How does a small protein grip a helical surface where greasy side chains sit right beside acidic ones? It has to cover the hydrophobic patch while leaving the nearby charges either in water or with suitable partners. That is the problem posed by this site on an LXG domain-containing protein from Schleiferilactobacillus. The structures and binding outcomes here are all predictions, with no measurements behind them.

The target: MVKAQQKYLFYAKTINDVVEGITDIQEKMDPDYQQVKNAINDDTVGDIPEDKYFSIIENFTKGTNGYRDLETKLEKSTVPARLMGNHHLLVGAFKAFVAGCQAMIDSMHDDRTVDVKAFQAAEAAQDKATDDIGKYLGRVDQLV

The starting 90-residue minibinder: SEEKKKKRRKRIKKALKKIEKFAKKRAPEVYEIVKSLDEDSTIEELKKQNRKIYKVYEKAPKGGGRRFQIALLYIFLSLLIVILELEEKE

Predicted complex (target, then binder):
């Protein structure tokens, strides 16, 4: 009984740390994401200065690696038995999110062109994955 | 105990600062919901405002990240409440 309560507390703290990490990474990446998205919509990707274009890729790469670290933290967490199924779904959605983030980076080519179809597919994959992440995170509250 | 109350107040204060900073920039309607909370708020008051955040989440459009940002805020406050409840039983 005491050990079960400690498992829930450790898990809650771990998820809280993961949520905090997500918000920190989003804050760092979002201005650059909006710049690229607006440039795609306006057909002005070629107007992004060379230094800025590659700094955006570096920022996205740092952010995606940060998400990989959060995924690892999630995978190595001690999970209460009642939450094991939901945790598995959460990890899967997080993996899909990371893959979407990487696909977005891959759509931004070294010749300073963007494969717009690939970029938008990566956006859609991230949107689906974050919807799933939000759903499975919400179930943690309901299952405790 | 006084030490337990001080720890509780510190935990709530730290969590609220983070929630308010993120919400002010990303989710103004959530900011309006949470700005009345402080380190002396009861668990009941925290739950009441968190239910309002959940309703904002339910109505938020998918795509563009906003729905996910609101979900993160909802969950962060939910987990704070869980932690406070578990520690209160000690």
């Amino acid at each position: 009984m005491v050990k079960a309560q400690q498992k829930y507390l450790f898990y809650a703290k771990t998820i809280n740390d993961v949520v905090e990490g997500i918000t920190d990474i989003q804050e760092k990446m979002d201005p650059d994401y909006q710049q690229v998205k607006n440039a795609i919509n306006d057909d002005t990707v070629g107007d992004i200065p060379e230094d800025k274009y590659f700094s955006i890729i570096e920022n996205f790469t740092k952010g995606t690696n940060g998400y990989r670290d959060l995924e690892t933290k999630l995978e190595k967490s001690t999970v209460p038995a009642r939450l094991m199924g939901n945790h598995h779904l959460l990890v899967g959605a997080f993996k899909a999110f990371v893959a979407g983030c990487q696909a977005m980076i891959d759509s931004m080519h070294d010749d300073r062109t963007v494969d717009v179809k690939a970029f938008q597919a990566a956006e859609a994959a991230q949107d689906k994955a974050t919807d799933d992440i939000g759903k499975y995170l919400g179930r943690v509250d309901q299952l405790v | 105990s006084e030490e337990k109350k001080k720890k509780r107040r510190k935990r709530i204060k730290k969590a609220l600062k983070k929630i308010e900073k993120f919400a002010k920039k990303r989710a103004p309607e959530v900011y309006e919901i949470v700005k009345s909370l402080d380190e002396d708020s009861t668990i009941e008051e925290l739950k009441k405002q968190n239910r309002k955040i959940y309703k904002v989440y339910e109505k938020a459009p998918k795509g563009g990240g906003r729905r996910f940002q609101i979900a993160l805020l909802y969950i962060f406050l939910s987990l704070l409440i869980v932690i406070l409840e578990l520690e209160e039983k000690e």

The binder lays helix 4 along target residues including L9, V19, I22 and L137, while helix 1 faces the target's acidic E20, E27 and D30. Each mutant is made from the running best, initially the starting design, and compared with it.

## Mutant 1: positions 62 and 72

K62R/L72Y changes a loop lysine that grazes target D131 and a helix 4 leucine resting on target V19, I22 and T23. Would you call this a gain or a loss for binding?

Prediction: Seemingly a large loss. R62 forms a salt bridge with D131, and Y72 hydrogen-bonds to target N16, but the binder shifts and helix 1 loses contacts with target E20 and E27. The bulky tyrosine may be responsible, though the edits are not tested separately.

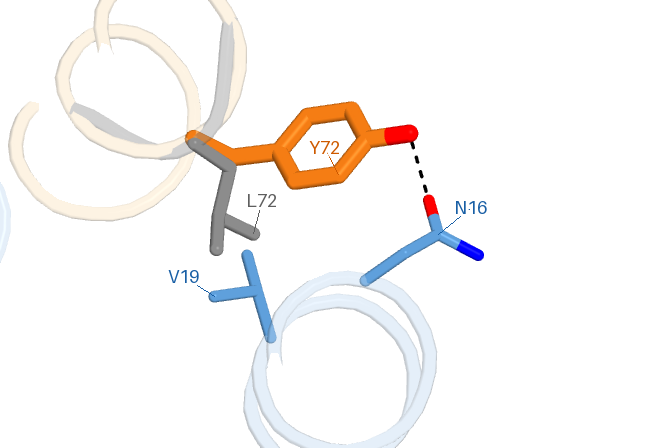
L72Y near target N16 and V19, with the old binder laid onto the new pose; the old side chain is gray, the new one orange and target residues blue. Throughout, dashed lines are the polar contacts of just the one model drawn; some don't hold up in repeat predictions, and the text doesn't count them.

## Mutant 2: positions 75 and 86

On binder helix 4, I75 touches target L137, and L86 meets target Q5, Y8 and L9. Does I75W/L86T give better predicted affinity than the running best?

Prediction: No, poorer affinity. The tryptophan spreads across target I15, V19, L137 and V140, while the threonine only brushes Q5 and L9. Lost packing at 86 could outweigh the added surface, or the large ring could fit awkwardly.

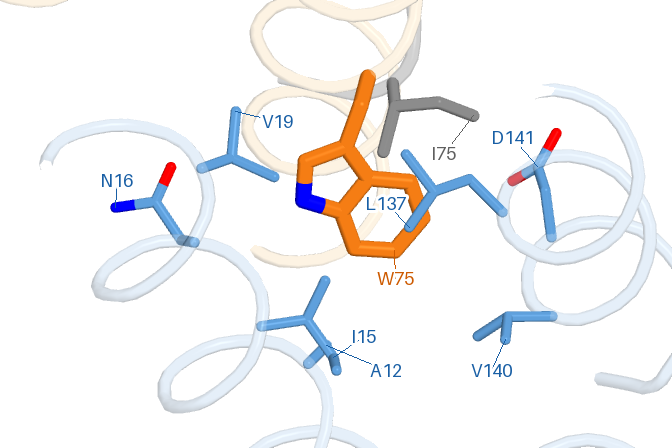
I75W among target I15, V19, L137, V140 and their neighbours.

## Mutant 3: position 64

Binder G64, in the loop before helix 4, makes only glancing contact with target D127. Should G64N be considered a gain-of-binding variant?

Prediction: No, binding is about neutral. The asparagine finds no lasting partner on the target, which probably explains why it adds nothing. The starting design remains the running best.

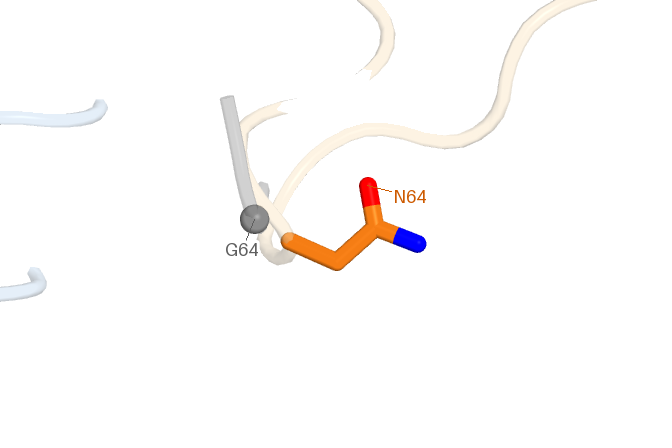
G64N, with no target residue close enough to draw.

## Mutant 4: positions 22 and 68

Binder F22, on helix 1, leans on target T23. F68, on helix 4, nestles among target I22, Q26, T130 and I133. What does F22E/F68D do to the interaction?

Prediction: It loosens it greatly. No reliable bound arrangement emerges, so there are no new contacts to interpret. Swapping aromatic rings for carboxylates plausibly both removes packing and repels an already acidic surface.

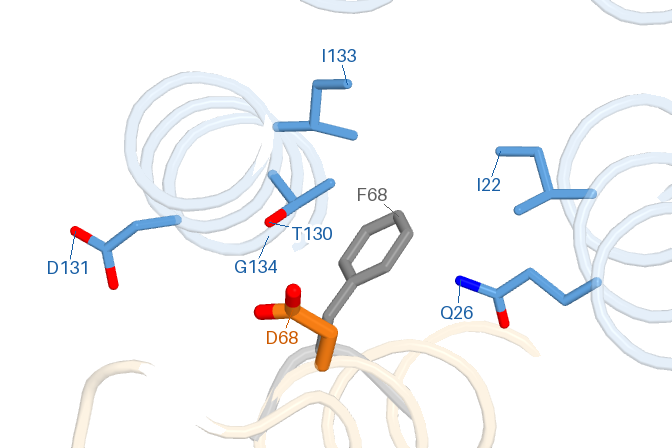
F68D laid onto the earlier design's pose, near target I22, Q26, T130, D131 and I133.

## Mutant 5: positions 11 and 72

On helix 1, binder R11 sits near target K13, another positive charge, while binder L72 covers target V19, I22 and T23. Does R11E/L72M tend to improve or spoil binding?

Prediction: It tends to spoil it. E11 removes the like-charge pairing but gains no stable contact, and M72 keeps V19 and I22 but lets go of T23. Flexible methionine may fill this space less snugly than leucine, although either edit could be at fault.

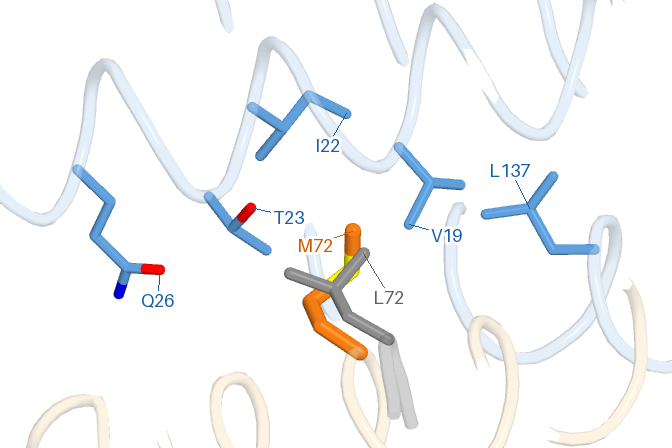
L72M beside target V19, I22, T23, Q26 and L137.

## Mutant 6: position 65

At the start of helix 4, binder G65 scarcely reaches target D127. In your view, is G65Q a gain or a loss for binding?

Prediction: Seemingly a gain. The glutamine hydrogen-bonds to target Q26 and D127, and binder F22 picks up target E27. A side chain here probably spans a gap that glycine leaves open, and it may also steady the helix. G65Q is carried forward.

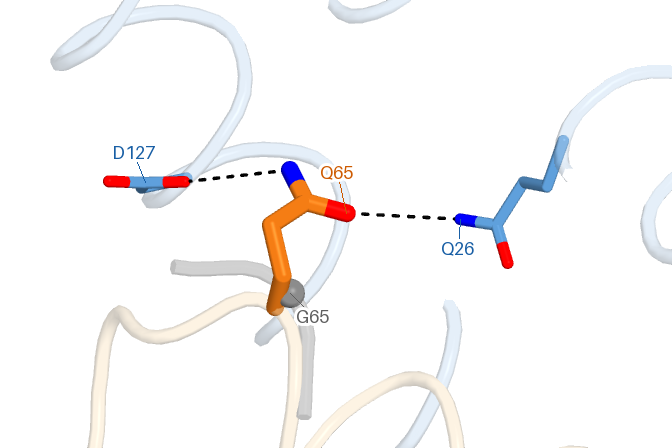
G65Q with target Q26 and D127.

## Mutant 7: position 75

In the running best, binder I75 lies against target L137 and G138. Does I75L give better predicted affinity?

Prediction: No, poorer affinity. Leucine keeps L137 but not G138, and binder L79 loses target A12. The two side chains are the same size, so the position of the branch likely matters to the fit.

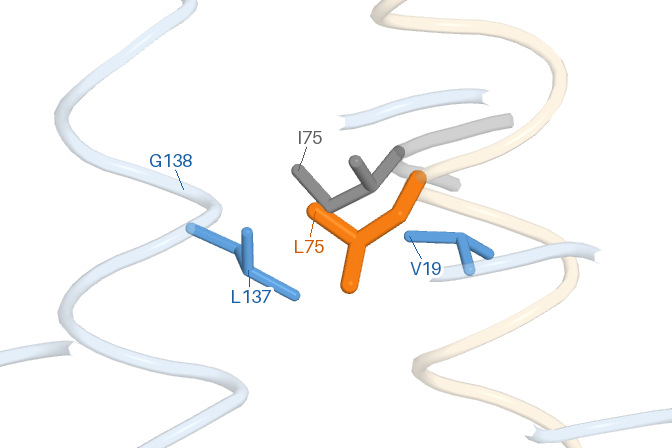
I75L near target V19, L137 and G138.

## Mutant 8: position 72

L72F puts an aromatic ring where the binder's leucine meets target V19, I22 and T23. Should it count as a gain-of-binding variant?

Prediction: No, it loses binding heavily. The ring reaches further hydrophobic target residues, including V18, L90 and F94, but the binder shifts, and helix 1 gives up packing against target E20 and E27. As with tyrosine, making room for a ring seems to disturb the wider interface.

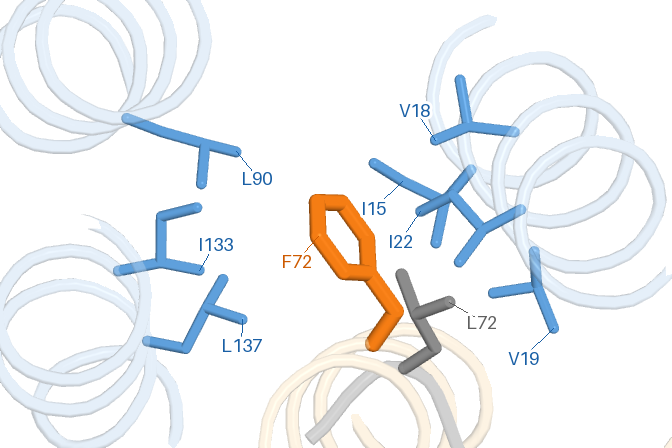
L72F among target I15, V18, V19, I22, L90, I133 and L137, with the old binder laid onto the new pose.

## Mutant 9: position 76

Midway along helix 4, binder F76 lies across target N16, V19 and E20. What does F76L do to the interaction?

Prediction: It tightens it greatly. Leucine retains only V19, and the binder loses both K18's salt bridge to target E20 and Q65's hydrogen bond to target Q26. These contacts do not explain the gain; perhaps leucine covers the valine without crowding its polar neighbours. F76L joins G65Q in the running best.

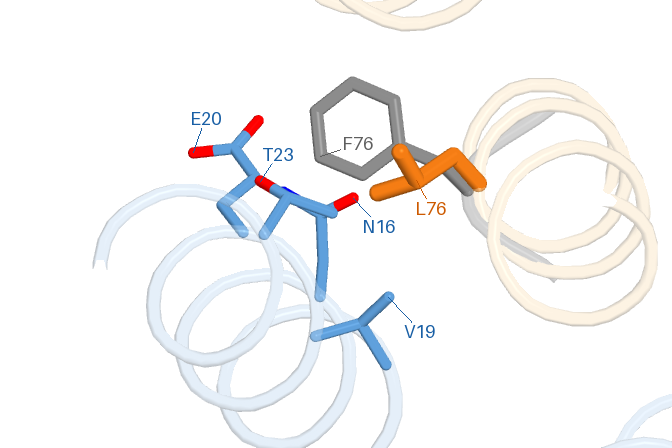
F76L facing target N16, V19, E20 and T23.

## Mutant 10: a charge at 76

Binder L76 now rests on target V19. Would L76E tend to improve or spoil binding?

Prediction: It tends to spoil it badly. The glutamate gives up V19 and sits close to target E20. Lost hydrophobic contact and repulsion between the acids are the likely causes.

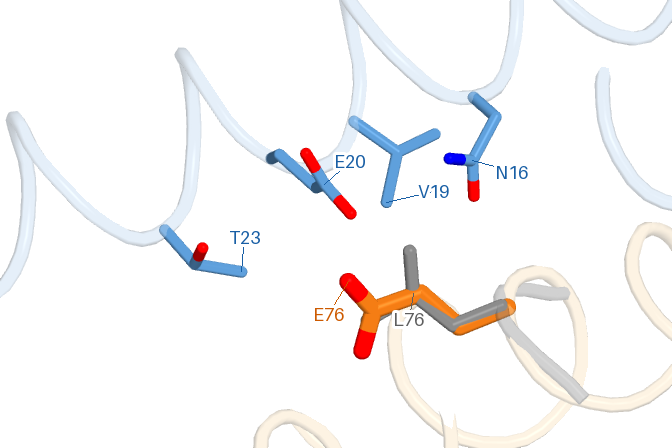
L76E facing target N16, V19, E20 and T23.

## Mutant 11: position 75 beside L76

Binder I75 still touches target L137, but its neighbour at 76 is now leucine. Is I75L a gain or a loss in this setting?

Prediction: Seemingly a loss. L75 reaches target V19 as well as L137, yet binder S78 loses target D141, and binder L79 again loses target A12. Isoleucine's shape may help seat the next turn of the helix.

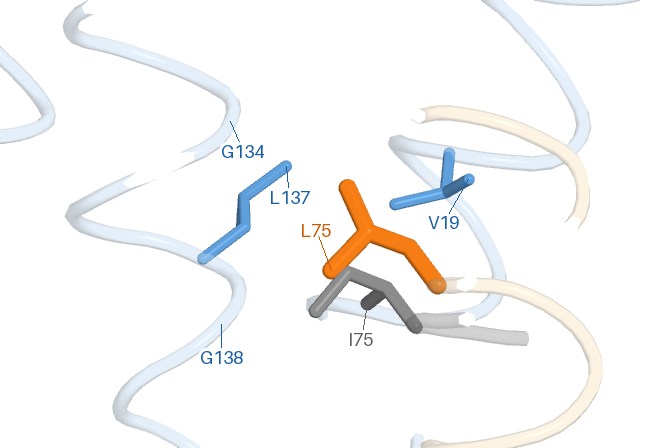
I75L near target V19, G134, L137 and G138.

## Mutant 12: positions 26 and 71

Binder R26, on helix 1, forms salt bridges with target E27 and D30, while A71, on helix 4, has no steady partner. Does R26H/A71L give better predicted affinity than the running best?

Prediction: Yes, better affinity. H26 gives up the salt bridges but stays against D30, and L71 settles onto target T130, I133 and G134. Binder Y57 and K62 also gain polar links to target D131. Filling unused space at 71 is a plausible reason, but neither edit is tested alone. Both are carried forward.

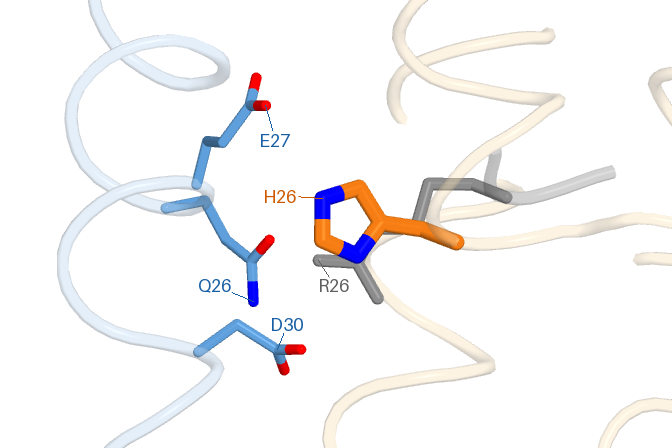
R26H beside target Q26, E27 and D30.

## Mutant 13: position 39

Binder E39 sits in a loop with no persistent target contact. Should the charge reversal E39K be considered a gain-of-binding variant?

Prediction: No, binding is essentially neutral. The lysine finds no partner either, and is presumably too distant for its charge to matter. The edit is not kept.

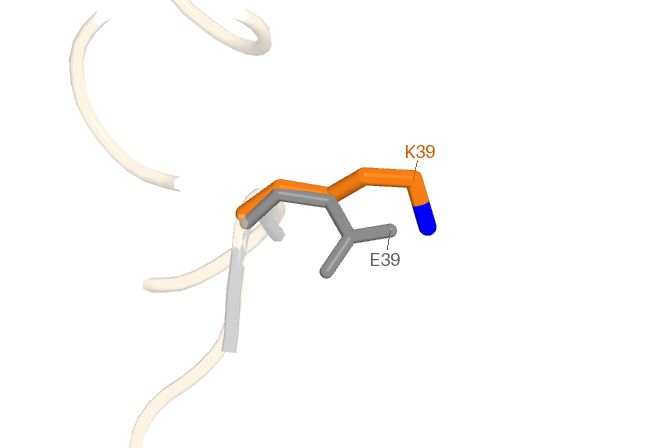
E39K, with no target residue near enough to show.

## Mutant 14: positions 83 and 87

Toward the end of helix 4, binder I83 covers target L9, A12 and K13. Binder E87 touches L9 and forms a salt bridge with K13. What does I83V/E87K do to the interaction?

Prediction: It loosens it sharply. Valine keeps only L9, which the new lysine merely skims, and the salt bridge is gone. Shorter reach and a positive charge near target K13 may both contribute.

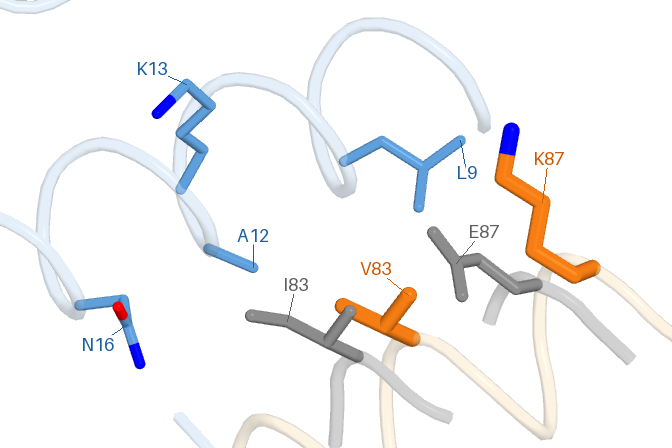
I83V/E87K opposite target L9, A12, K13 and N16.

## Mutant 15: positions 18 and 65

Binder K18, on helix 1, lies along target E20 and pairs with target D24. Binder Q65 now hydrogen-bonds to target Q26 and touches target Y33. Is K18N/Q65V likely to improve or spoil binding?

Prediction: It is likely to spoil it severely. N18 has no stable contact, V65 simply rests against Q26, and the binder shifts. Both shorter side chains lose polar links that may help hold it in position.

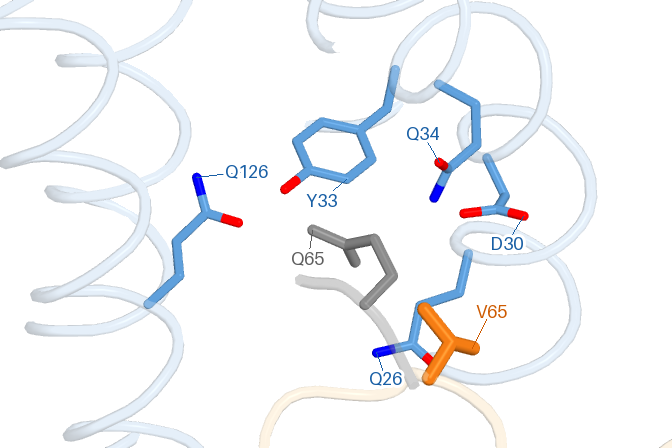
Q65V near target Q26, D30, Y33, Q34 and Q126.

## Mutant 16: position 83

I83M replaces the branched binder side chain over target L9, A12 and K13 with a longer, unbranched one. Would you expect a gain or a loss?

Prediction: Seemingly neither; a wash. Methionine keeps those contacts and adds target N16, but binder E87 loses its salt bridge to K13. The changes may cancel, and I83 stays.

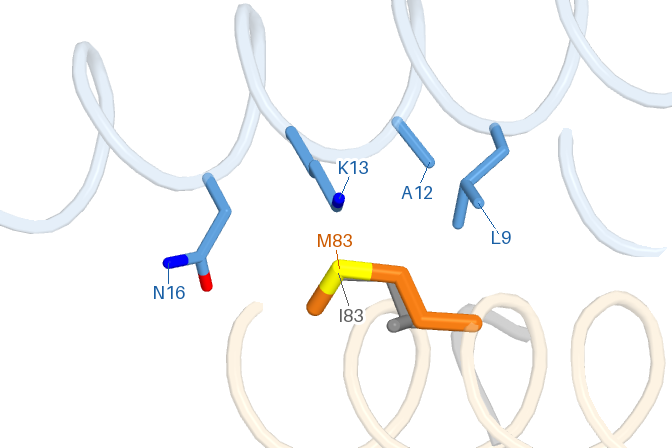
I83M against target L9, A12, K13 and N16.

## Mutant 17: positions 65 and 69

Binder Q65 contacts target Q26 and Y33. One helical turn on, binder Q69 hydrogen-bonds to target Q26 and D30. Does Q65M/Q69N give better predicted affinity than the running best?

Prediction: No, about equal affinity. M65 tucks against target Y33, F97 and Q126, while N69 keeps the bond to Q26. New packing may offset the lost hydrogen bonds. Both glutamines stay.

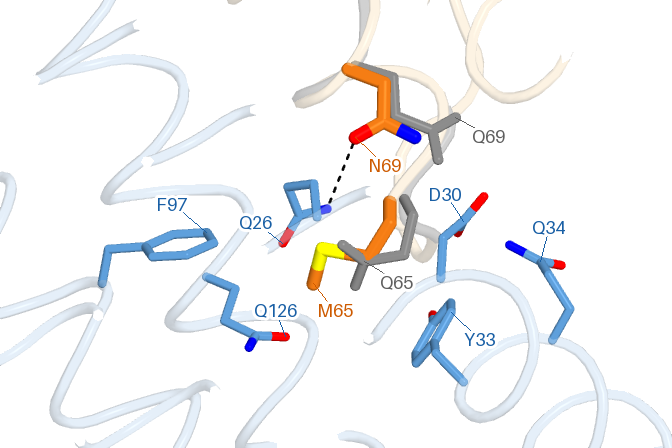
Q65M/Q69N with target Q26, D30, Y33, Q34, F97 and Q126.

## Mutant 18: position 68

Binder F68 is now surrounded by target I22, Q26, F97 and T130. Should F68E be considered a gain-of-binding variant?

Prediction: No, it loses a great deal of binding. Glutamate keeps only T130 and lands near the acidic target D131, while binder K62, G63 and Q65 lose polar contacts. This pocket appears to suit a hydrophobic ring much better than a negative charge, consistent with F22E/F68D.

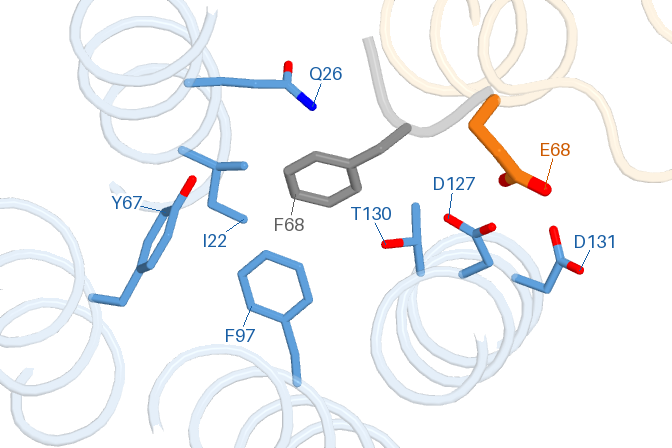
F68E among target I22, Q26, F97, T130, D131 and their neighbours.

## Mutant 19: positions 57 and 89

Binder Y57, on helix 3, hydrogen-bonds to target D131, and K89, at the tip of helix 4, touches target Q5. What does Y57F/K89E do to the interaction?

Prediction: Nothing notable; the interaction holds. F57 trades the hydrogen bond for contact with target T130, and E89 hydrogen-bonds to Q5. These look like even exchanges, and neither is kept.

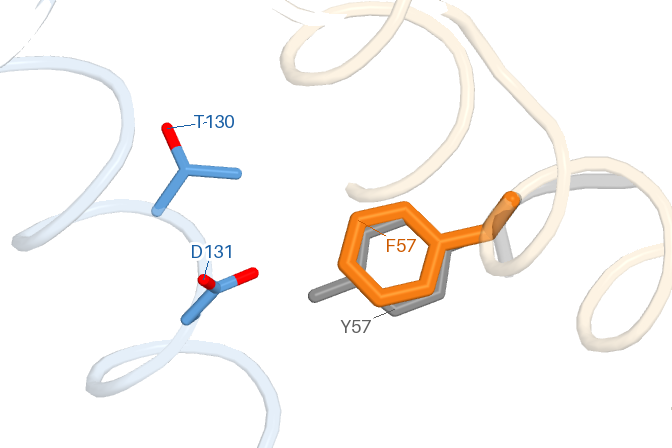
Y57F beside target T130 and D131.

## What this target wants

The best design overall carries R26H/G65Q/A71L/F76L and is predicted to bind far better than the start.

Its sequence: SEEKKKKRRKRIKKALKKIEKFAKKHAPEVYEIVKSLDEDSTIEELKKQNRKIYKVYEKAPKGGQRRFQILLLYILLSLLIVILELEEKE

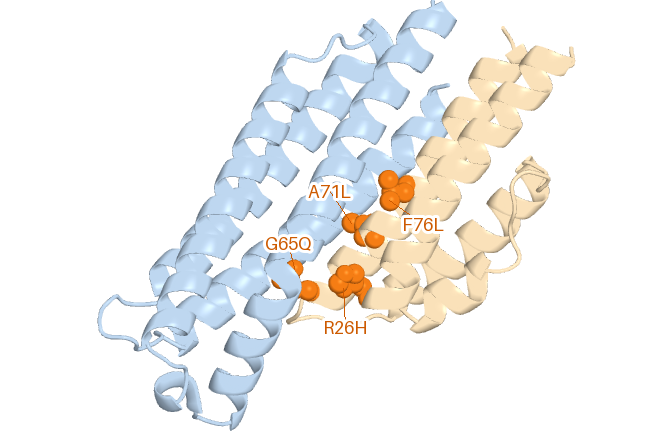
The whole final complex, with the target pale blue, the binder pale orange and side chains that differ from the start as orange spheres.

The predictions favor a closely fitted hydrophobic stripe along binder helix 4: phenylalanine at 68, leucine at 72 and 76, and isoleucine at 75. Position 83 accepts isoleucine or methionine. Leucines at 71 and 86 extend the stripe, although the evidence for each comes from paired edits.

Around that stripe, the favored design matches the target's polar groups, with binder K18 and K25 facing acids and binder E87 facing target K13. Position 65 seems to suit a long side chain, either glutamine or, alongside Q69N, methionine. Not every salt bridge is needed, since the best design does without those of binder R26.

The predictions argue against acids at binder positions 68 and 76, aromatic rings at 72 and 76, and the paired edits that shorten side chains at 18 and 65 or strip contacts from the end of helix 4. A side chain that touches more of this target is not necessarily better, because it must also let the rest of the binder stay seated.